The target is a peptidoglycan binding-like domain-containing protein from Eubacteriales, possibly one domain of a longer chain: MIRSQLHLIGQPVRSLQTMLRTISFAYPFLPRLTPDGIFGERTLEAVMLFQREFFPPVTGQVNQATWDAIVSLYHQVVSRLTPLPTRSFPSPEFSVAPGEASVHLNLVQSMFCGLSRVLNGVETCDVSGVNNAATEHNIKWIQHLNHRPETGTLDQESWNTLSRLYTMFVTSAQSPWTTRPELFMP
The binder is a nanobody, and its starting sequence is: QVQLVESGGGLVQAGDSLRLSCAASGRTFSNFAAAWFRQAPGKEREFVAAIIFIINYAYYADSVRGRFTISKDNAKNTVNLRMNSLKSEDTAIYYCAAAVRNNGYSPDSEEAYSYWGQGTQVTVSS

The binding site is largely greasy. Target helices supply F50, F54, A65, A69 and L73, along with the polar or charged R52, E53, D68, S72 and Q76, while a loop adds F55, P56 and P57. In the starting model, the binder's CDR2 covers the helices: I52, I54, I55, Y57 and Y59 lie against target phenylalanines and alanines, and the backbones of I54, I55 and N56 hydrogen-bond to Q76 or S72. CDR3 reaches the loop through N102, S106 and P107.

Residues are numbered sequentially along each chain, not by an antibody scheme. Structures and outcomes alike are computed; no assay stands behind any of them. Each trial edits the parent sequence, meaning the best design so far.

## Trial 1: N56D

Q: Binder residue N56 sits in CDR2, where its backbone hydrogen-bonds to target S72. What happens when its neutral side chain becomes an acid of similar size?

A: N56D is predicted to diminish binding, so the parent sequence stays as it was. The backbone hydrogen bond to S72 survives. Nearby, binder I54 gains contact with target Y27, while binder Y57 loses its contact with S72. These small shifts don't clearly explain the result; the added negative charge may be what the site disfavors in this setting.

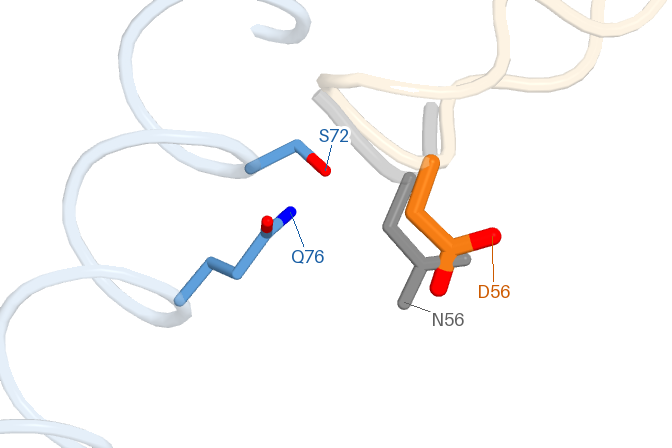
Close-up of N56D, with the old side chain in gray, the new one in orange and target residues S72 and Q76 in blue. Each close-up shows one of several predicted models, with close polar atoms joined by dashes; the description keeps to bonds found in a majority of the models.

## Trial 2: I52M and I54P

Q: Two CDR2 isoleucines change together. I52 rests against target F55; I54 touches target F54 and hydrogen-bonds through its backbone to Q76. How do methionine at 52 and proline at 54 fare?

A: The modelled interface improves, and both edits carry forward. M52 keeps the contact with F55, and its long, flexible side chain plausibly suits that aromatic surface. P54 gives up the hydrogen bond to Q76 and only grazes F54, L73 and Q76. Elsewhere, binder F32 in CDR1 now meets target P56. The pair was tested together, so neither edit can claim the gain.

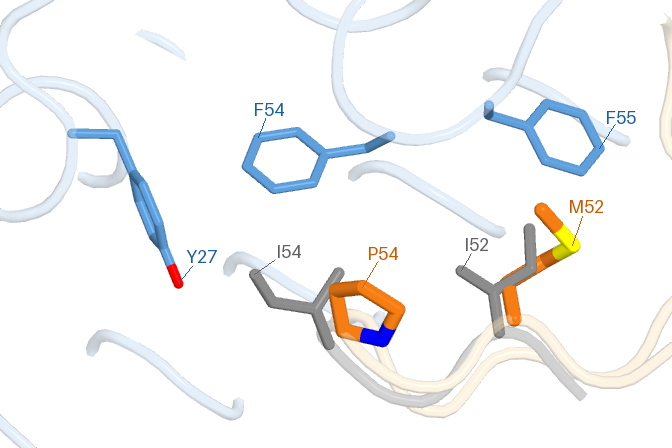
Close-up of I52M and I54P, with target residues Y27, F54 and F55.

## Trial 3: S106G

Q: In CDR3, S106 lies against target P57. What if its side chain is removed altogether?

A: S106G is predicted to improve binding and joins the parent sequence. G106 makes only light contact with P56 and P57, so the gain doesn't come from more contact. One inference is that a small polar side chain earns little beside two prolines, and that glycine simply takes up less room.

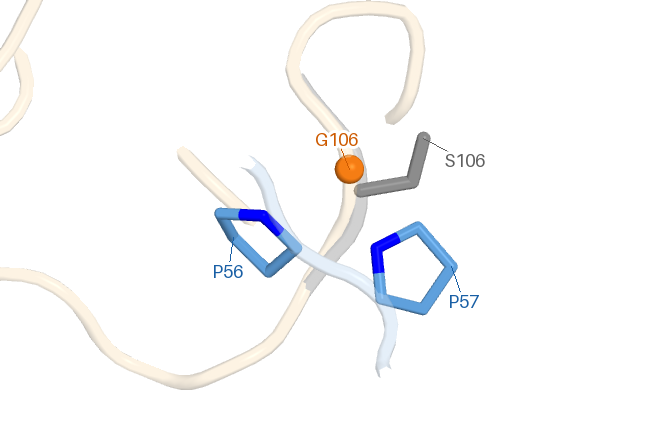
Close-up of S106G, with target residues P56 and P57.

## Trial 4: F32Y and Y105G

Q: F32 in CDR1 rests on target P56, and Y105 in CDR3 brushes the same proline. What if the first gains a hydroxyl and the second loses its whole side chain?

A: Predicted affinity decreases sharply, and the parent sequence is kept. The model can't place either new residue reliably, so there are no new contacts to read. Losing the aromatic ring at 105 may weaken the cover over P56, but the edits came as a pair and the blame can't be divided.

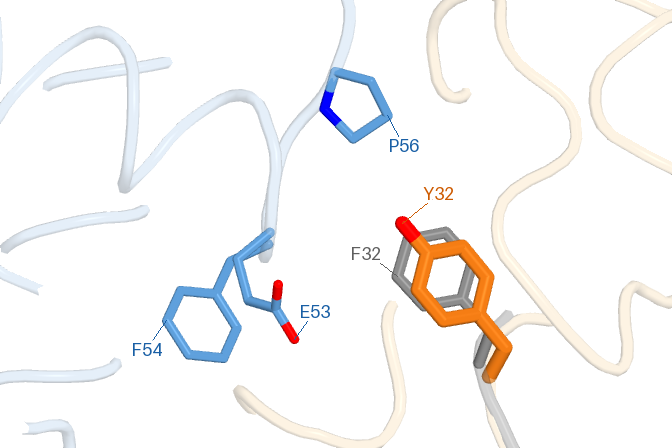
Close-up of F32Y, with the variant laid onto the earlier design's pose and target residues E53, F54 and P56.

## Trial 5: M52W

Q: M52 lies against target F55. Would a large aromatic side chain serve better there?

A: M52W is predicted to impair binding severely, and methionine stays. This is a single edit, so the drop belongs to it. The model finds no dependable placement for W52. Tryptophan is bulkier and more rigid than methionine, and the likely inference is that this spot lacks room for it.

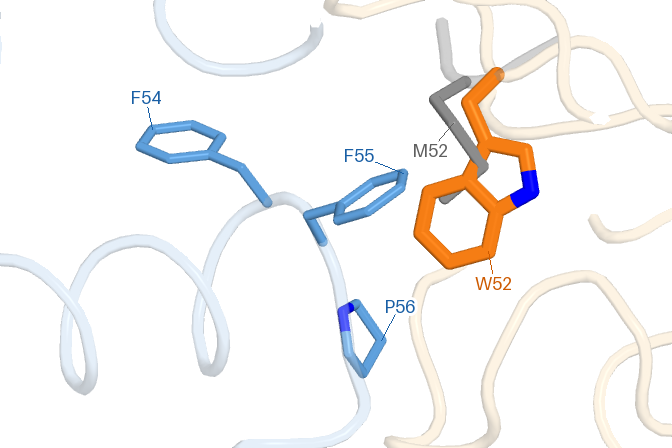
Close-up of M52W, with target residues F54, F55 and P56.

## Trial 6: F32Y and Y57L

Q: Y57 in CDR2 is a broad contact, touching target F55, D68, A69 and S72. What follows if it becomes leucine while F32, the residue on P56, becomes tyrosine?

A: The modelled interface deteriorates badly, and neither edit is kept. Neither new side chain settles into a trustworthy position. Leucine is greasy but has no aromatic ring, which may leave it a poor substitute at 57. F32Y could also contribute, and this trial can't separate the two.

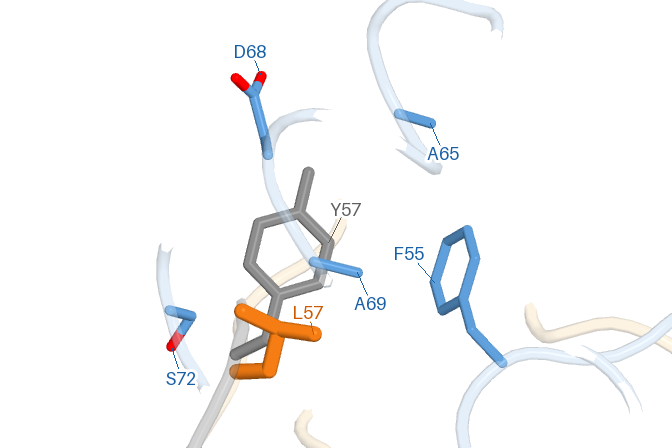
Close-up of Y57L, with the variant laid onto the earlier design's pose and target residues F55, A65, D68, A69 and S72.

## Trial 7: F32Y and P54I

Q: P54 rests against target F54. Suppose isoleucine returns here, alongside tyrosine at 32?

A: Together they are predicted to diminish binding, and the parent sequence stands. I54 still meets F54 and even recovers the backbone hydrogen bond to Q76, so that bond isn't enough to rescue the design. Meanwhile Y32 keeps only a faint touch on P56. An added hydroxyl facing a proline may be part of the cost, though the pairing leaves this open.

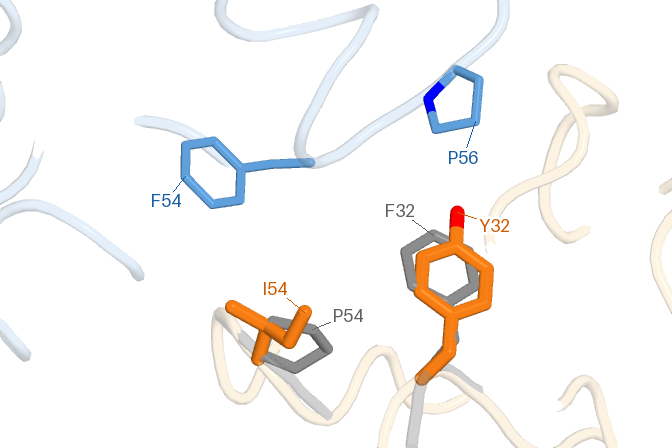
Close-up of P54I and F32Y, with the old binder laid onto the new pose and target residues F54 and P56.

## Trial 8: I55V and P107I

Q: I55 in CDR2 lies against target F54, A69 and L73, with a backbone hydrogen bond to S72. P107 in CDR3 rests on target F55. What do valine at 55 and isoleucine at 107 do?

A: Predicted affinity decreases by a large margin, and both edits are dropped. V55 loses A69 but gains F50 and a backbone hydrogen bond to Q76. I107 leaves F55 for P56, where it also forms a backbone-to-backbone hydrogen bond. The count of contacts hardly falls, so the contacts alone don't explain the loss.

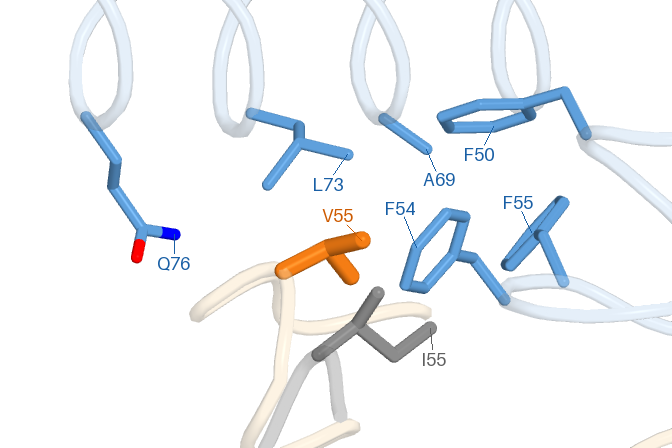
Close-up of I55V, with target residues F50, F54, F55, A69, L73 and Q76.

## Trial 9: Y57T and Y59L

Q: Both CDR2 tyrosines change. Y57 covers F55, D68, A69 and S72 on the target; Y59 touches F55 and A65. Can threonine and leucine stand in?

A: The pair is predicted to impair binding strongly, leaving the parent sequence unchanged. T57 keeps A69 and hydrogen-bonds to S72 but loses F55 and D68. L59 merely skims A65. Binder I55 picks up contact with F55, which evidently doesn't compensate. Two aromatic rings are gone, and that is the probable reason, with the shares unknown.

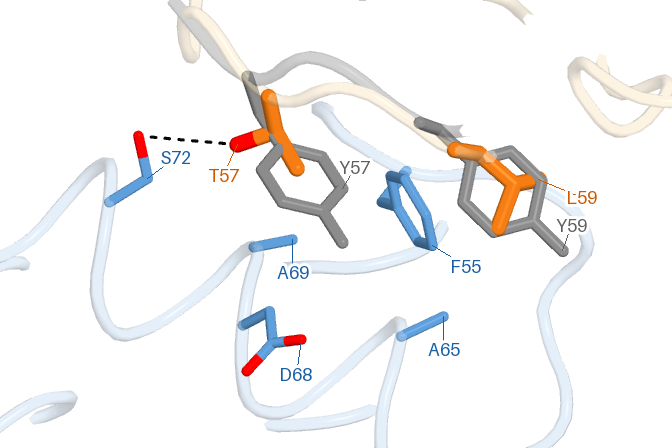
Close-up of Y57T and Y59L, with target residues F55, A65, D68, A69 and S72.

## Trial 10: N102S and G106P

Q: In CDR3, the side chain of N102 hydrogen-bonds to the backbone of target R52 and E53, and G106 grazes P56 and P57. What if they become serine and proline?

A: The modelled interface deteriorates greatly, and both edits are discarded. S102 loses the hydrogen bonds and just touches R52 and P56. P106 gains firmer contact with P57. Serine's shorter side chain probably can't replace asparagine's reach, but proline's rigidity at 106 may matter too.

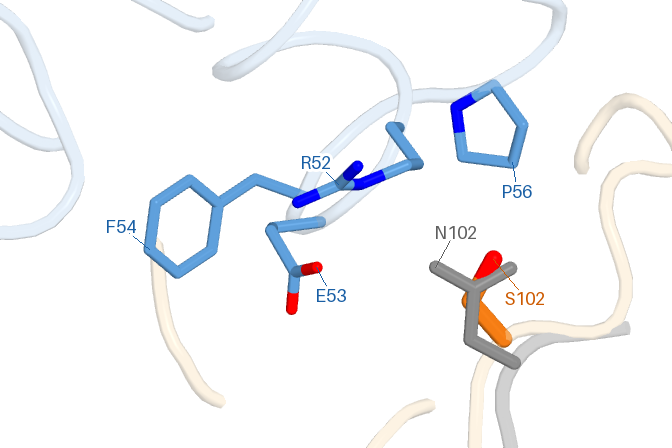
Close-up of N102S, with target residues R52, E53, F54 and P56.

## Trial 11: I55H and G104F

Q: I55 sits among greasy target residues, and G104 in CDR3 lightly touches P56 and P57. How does the design take histidine at 55 and phenylalanine at 104?

A: Binding is predicted to diminish heavily, and the parent sequence remains. Neither new residue has a reliable position. Histidine is more polar than isoleucine, a likely mismatch beside F54 and L73, while phenylalanine puts a large ring where there was no side chain. Either could be responsible.

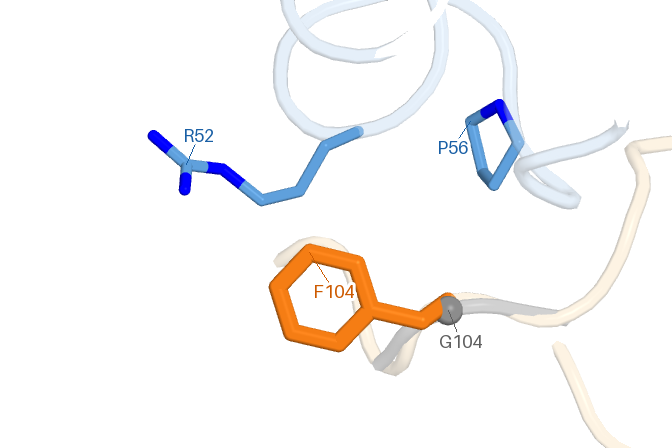
Close-up of G104F, with the variant laid onto the earlier design's pose and target residues R52 and P56.

## Trial 12: I55V

Q: Valine at 55 now stands alone, with P107 left in place. What does trimming isoleucine by one carbon do?

A: I55V is predicted to impair binding, so isoleucine stays. V55 again swaps A69 for F50 and adds a backbone hydrogen bond to Q76, while binder N102 gains contact with P56. Isoleucine's extra bulk may simply fill the site better. The loss is smaller than when P107I came along, which suggests that P107I adds harm.

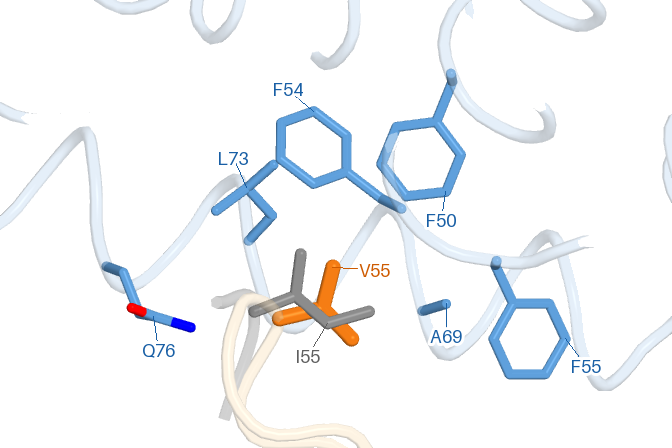
Close-up of I55V, with target residues F50, F54, F55, A69, L73 and Q76.

## Trial 13: N56D and Y57F

Q: Aspartate returns at 56, this time with phenylalanine at 57, which removes only the tyrosine's hydroxyl. What is the result?

A: The two together are predicted to boost binding, and both enter the parent sequence. D56 keeps its backbone hydrogen bond to S72, and F57 keeps every contact: F55, D68, A69 and S72. Retaining the ring while shedding a polar group may suit this greasy patch. N56D did poorly alone in the starting design, but the background has changed, so its share is unclear.

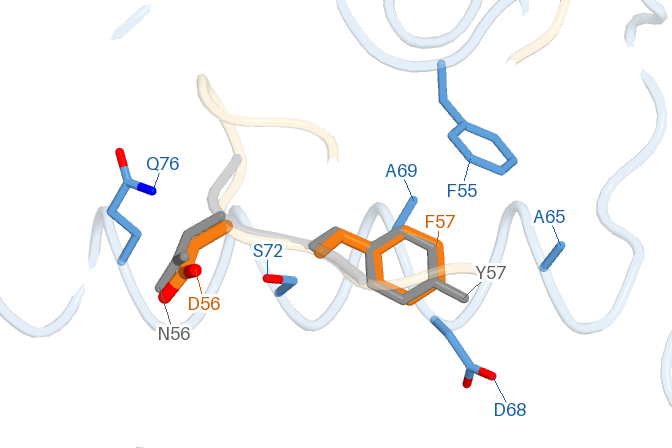
Close-up of N56D and Y57F, with target residues F55, A65, D68, A69, S72 and Q76.

## Trial 14: D56N and G104A

Q: What if D56 reverts to asparagine while G104 gains a single methyl group?

A: Predicted affinity decreases, and the parent sequence holds. N56 has the same backbone hydrogen bond to S72, and A104 the same light touch on P56 and P57. The visible loss is elsewhere: N102 no longer hydrogen-bonds to the backbone of E53. That may account for the drop, but which edit causes it is unresolved.

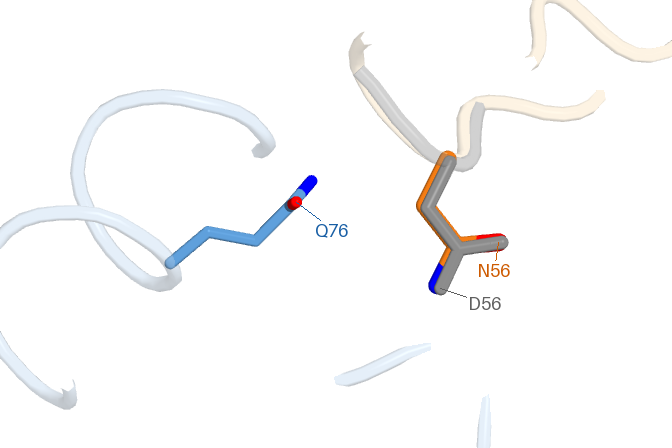
Close-up of D56N, with the old binder laid onto the new pose and target residue Q76.

## Trial 15: N102M and G104F

Q: N102 holds the backbone of R52 and E53 through its side chain. What happens with methionine there and phenylalanine at 104?

A: The pair is predicted to impair binding drastically, and neither edit is kept. The model places neither residue with confidence. Methionine can't make asparagine's side-chain hydrogen bonds, a plausible cause, though the bulky ring at 104 may be equally to blame.

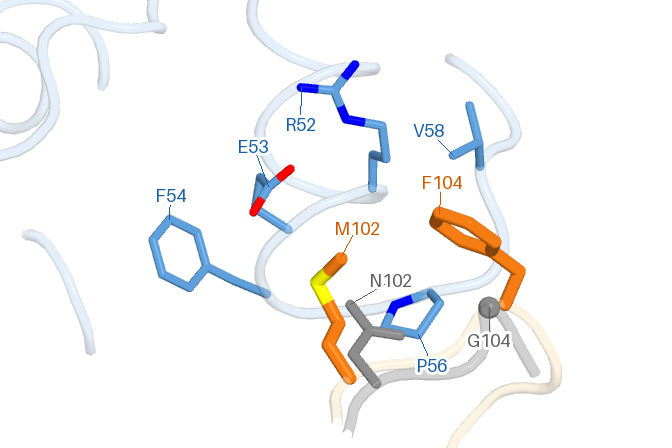
Close-up of N102M and G104F, with target residues R52, E53, F54, P56 and V58.

## The final design

The best design carries I52M, I54P, N56D, Y57F and S106G, and is predicted to bind far better than the start, with moderate confidence in its interface: QVQLVESGGGLVQAGDSLRLSCAASGRTFSNFAAAWFRQAPGKEREFVAAIMFPIDFAYYADSVRGRFTISKDNAKNTVNLRMNSLKSEDTAIYYCAAAVRNNGYGPDSEEAYSYWGQGTQVTVSS

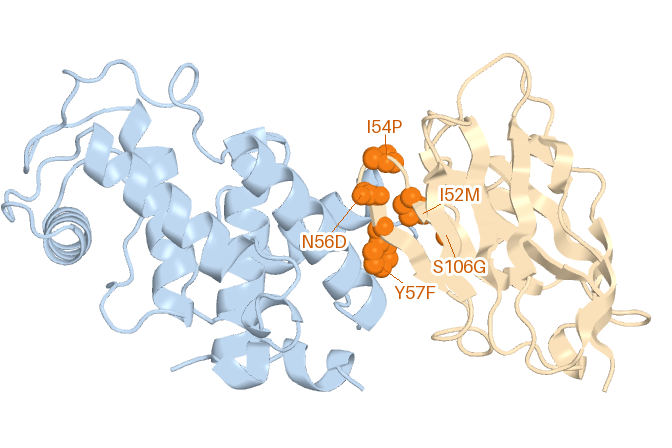
The whole final complex, with the target in pale blue, the binder in pale orange and the side chains that differ from the start as orange spheres.

## What this target wants from a binder

The predictions favor a greasy, well-fitted CDR2 over the target's helices. Position 55 wants isoleucine: valine alone is worse. Position 52 wants a flexible, medium-sized side chain such as methionine, not tryptophan. Position 57 wants an aromatic ring, with phenylalanine doing well and leucine or threonine appearing only in failing pairs. Tyrosine at 59 looks worth keeping, on the evidence of one paired trial. Proline at 54 and aspartate at 56 belong to the best design, but their own effects aren't settled.

Against the loop, the predictions favor asparagine at 102, whose side chain holds the target backbone, and a bare glycine at 106. Glycine at 104, phenylalanine at 32, tyrosine at 105 and proline at 107 are also best left alone, though each was changed only in company. Above all, avoid bulk where the fit is close, polar groups against greasy surface, and the assumption that one more contact means a better binder.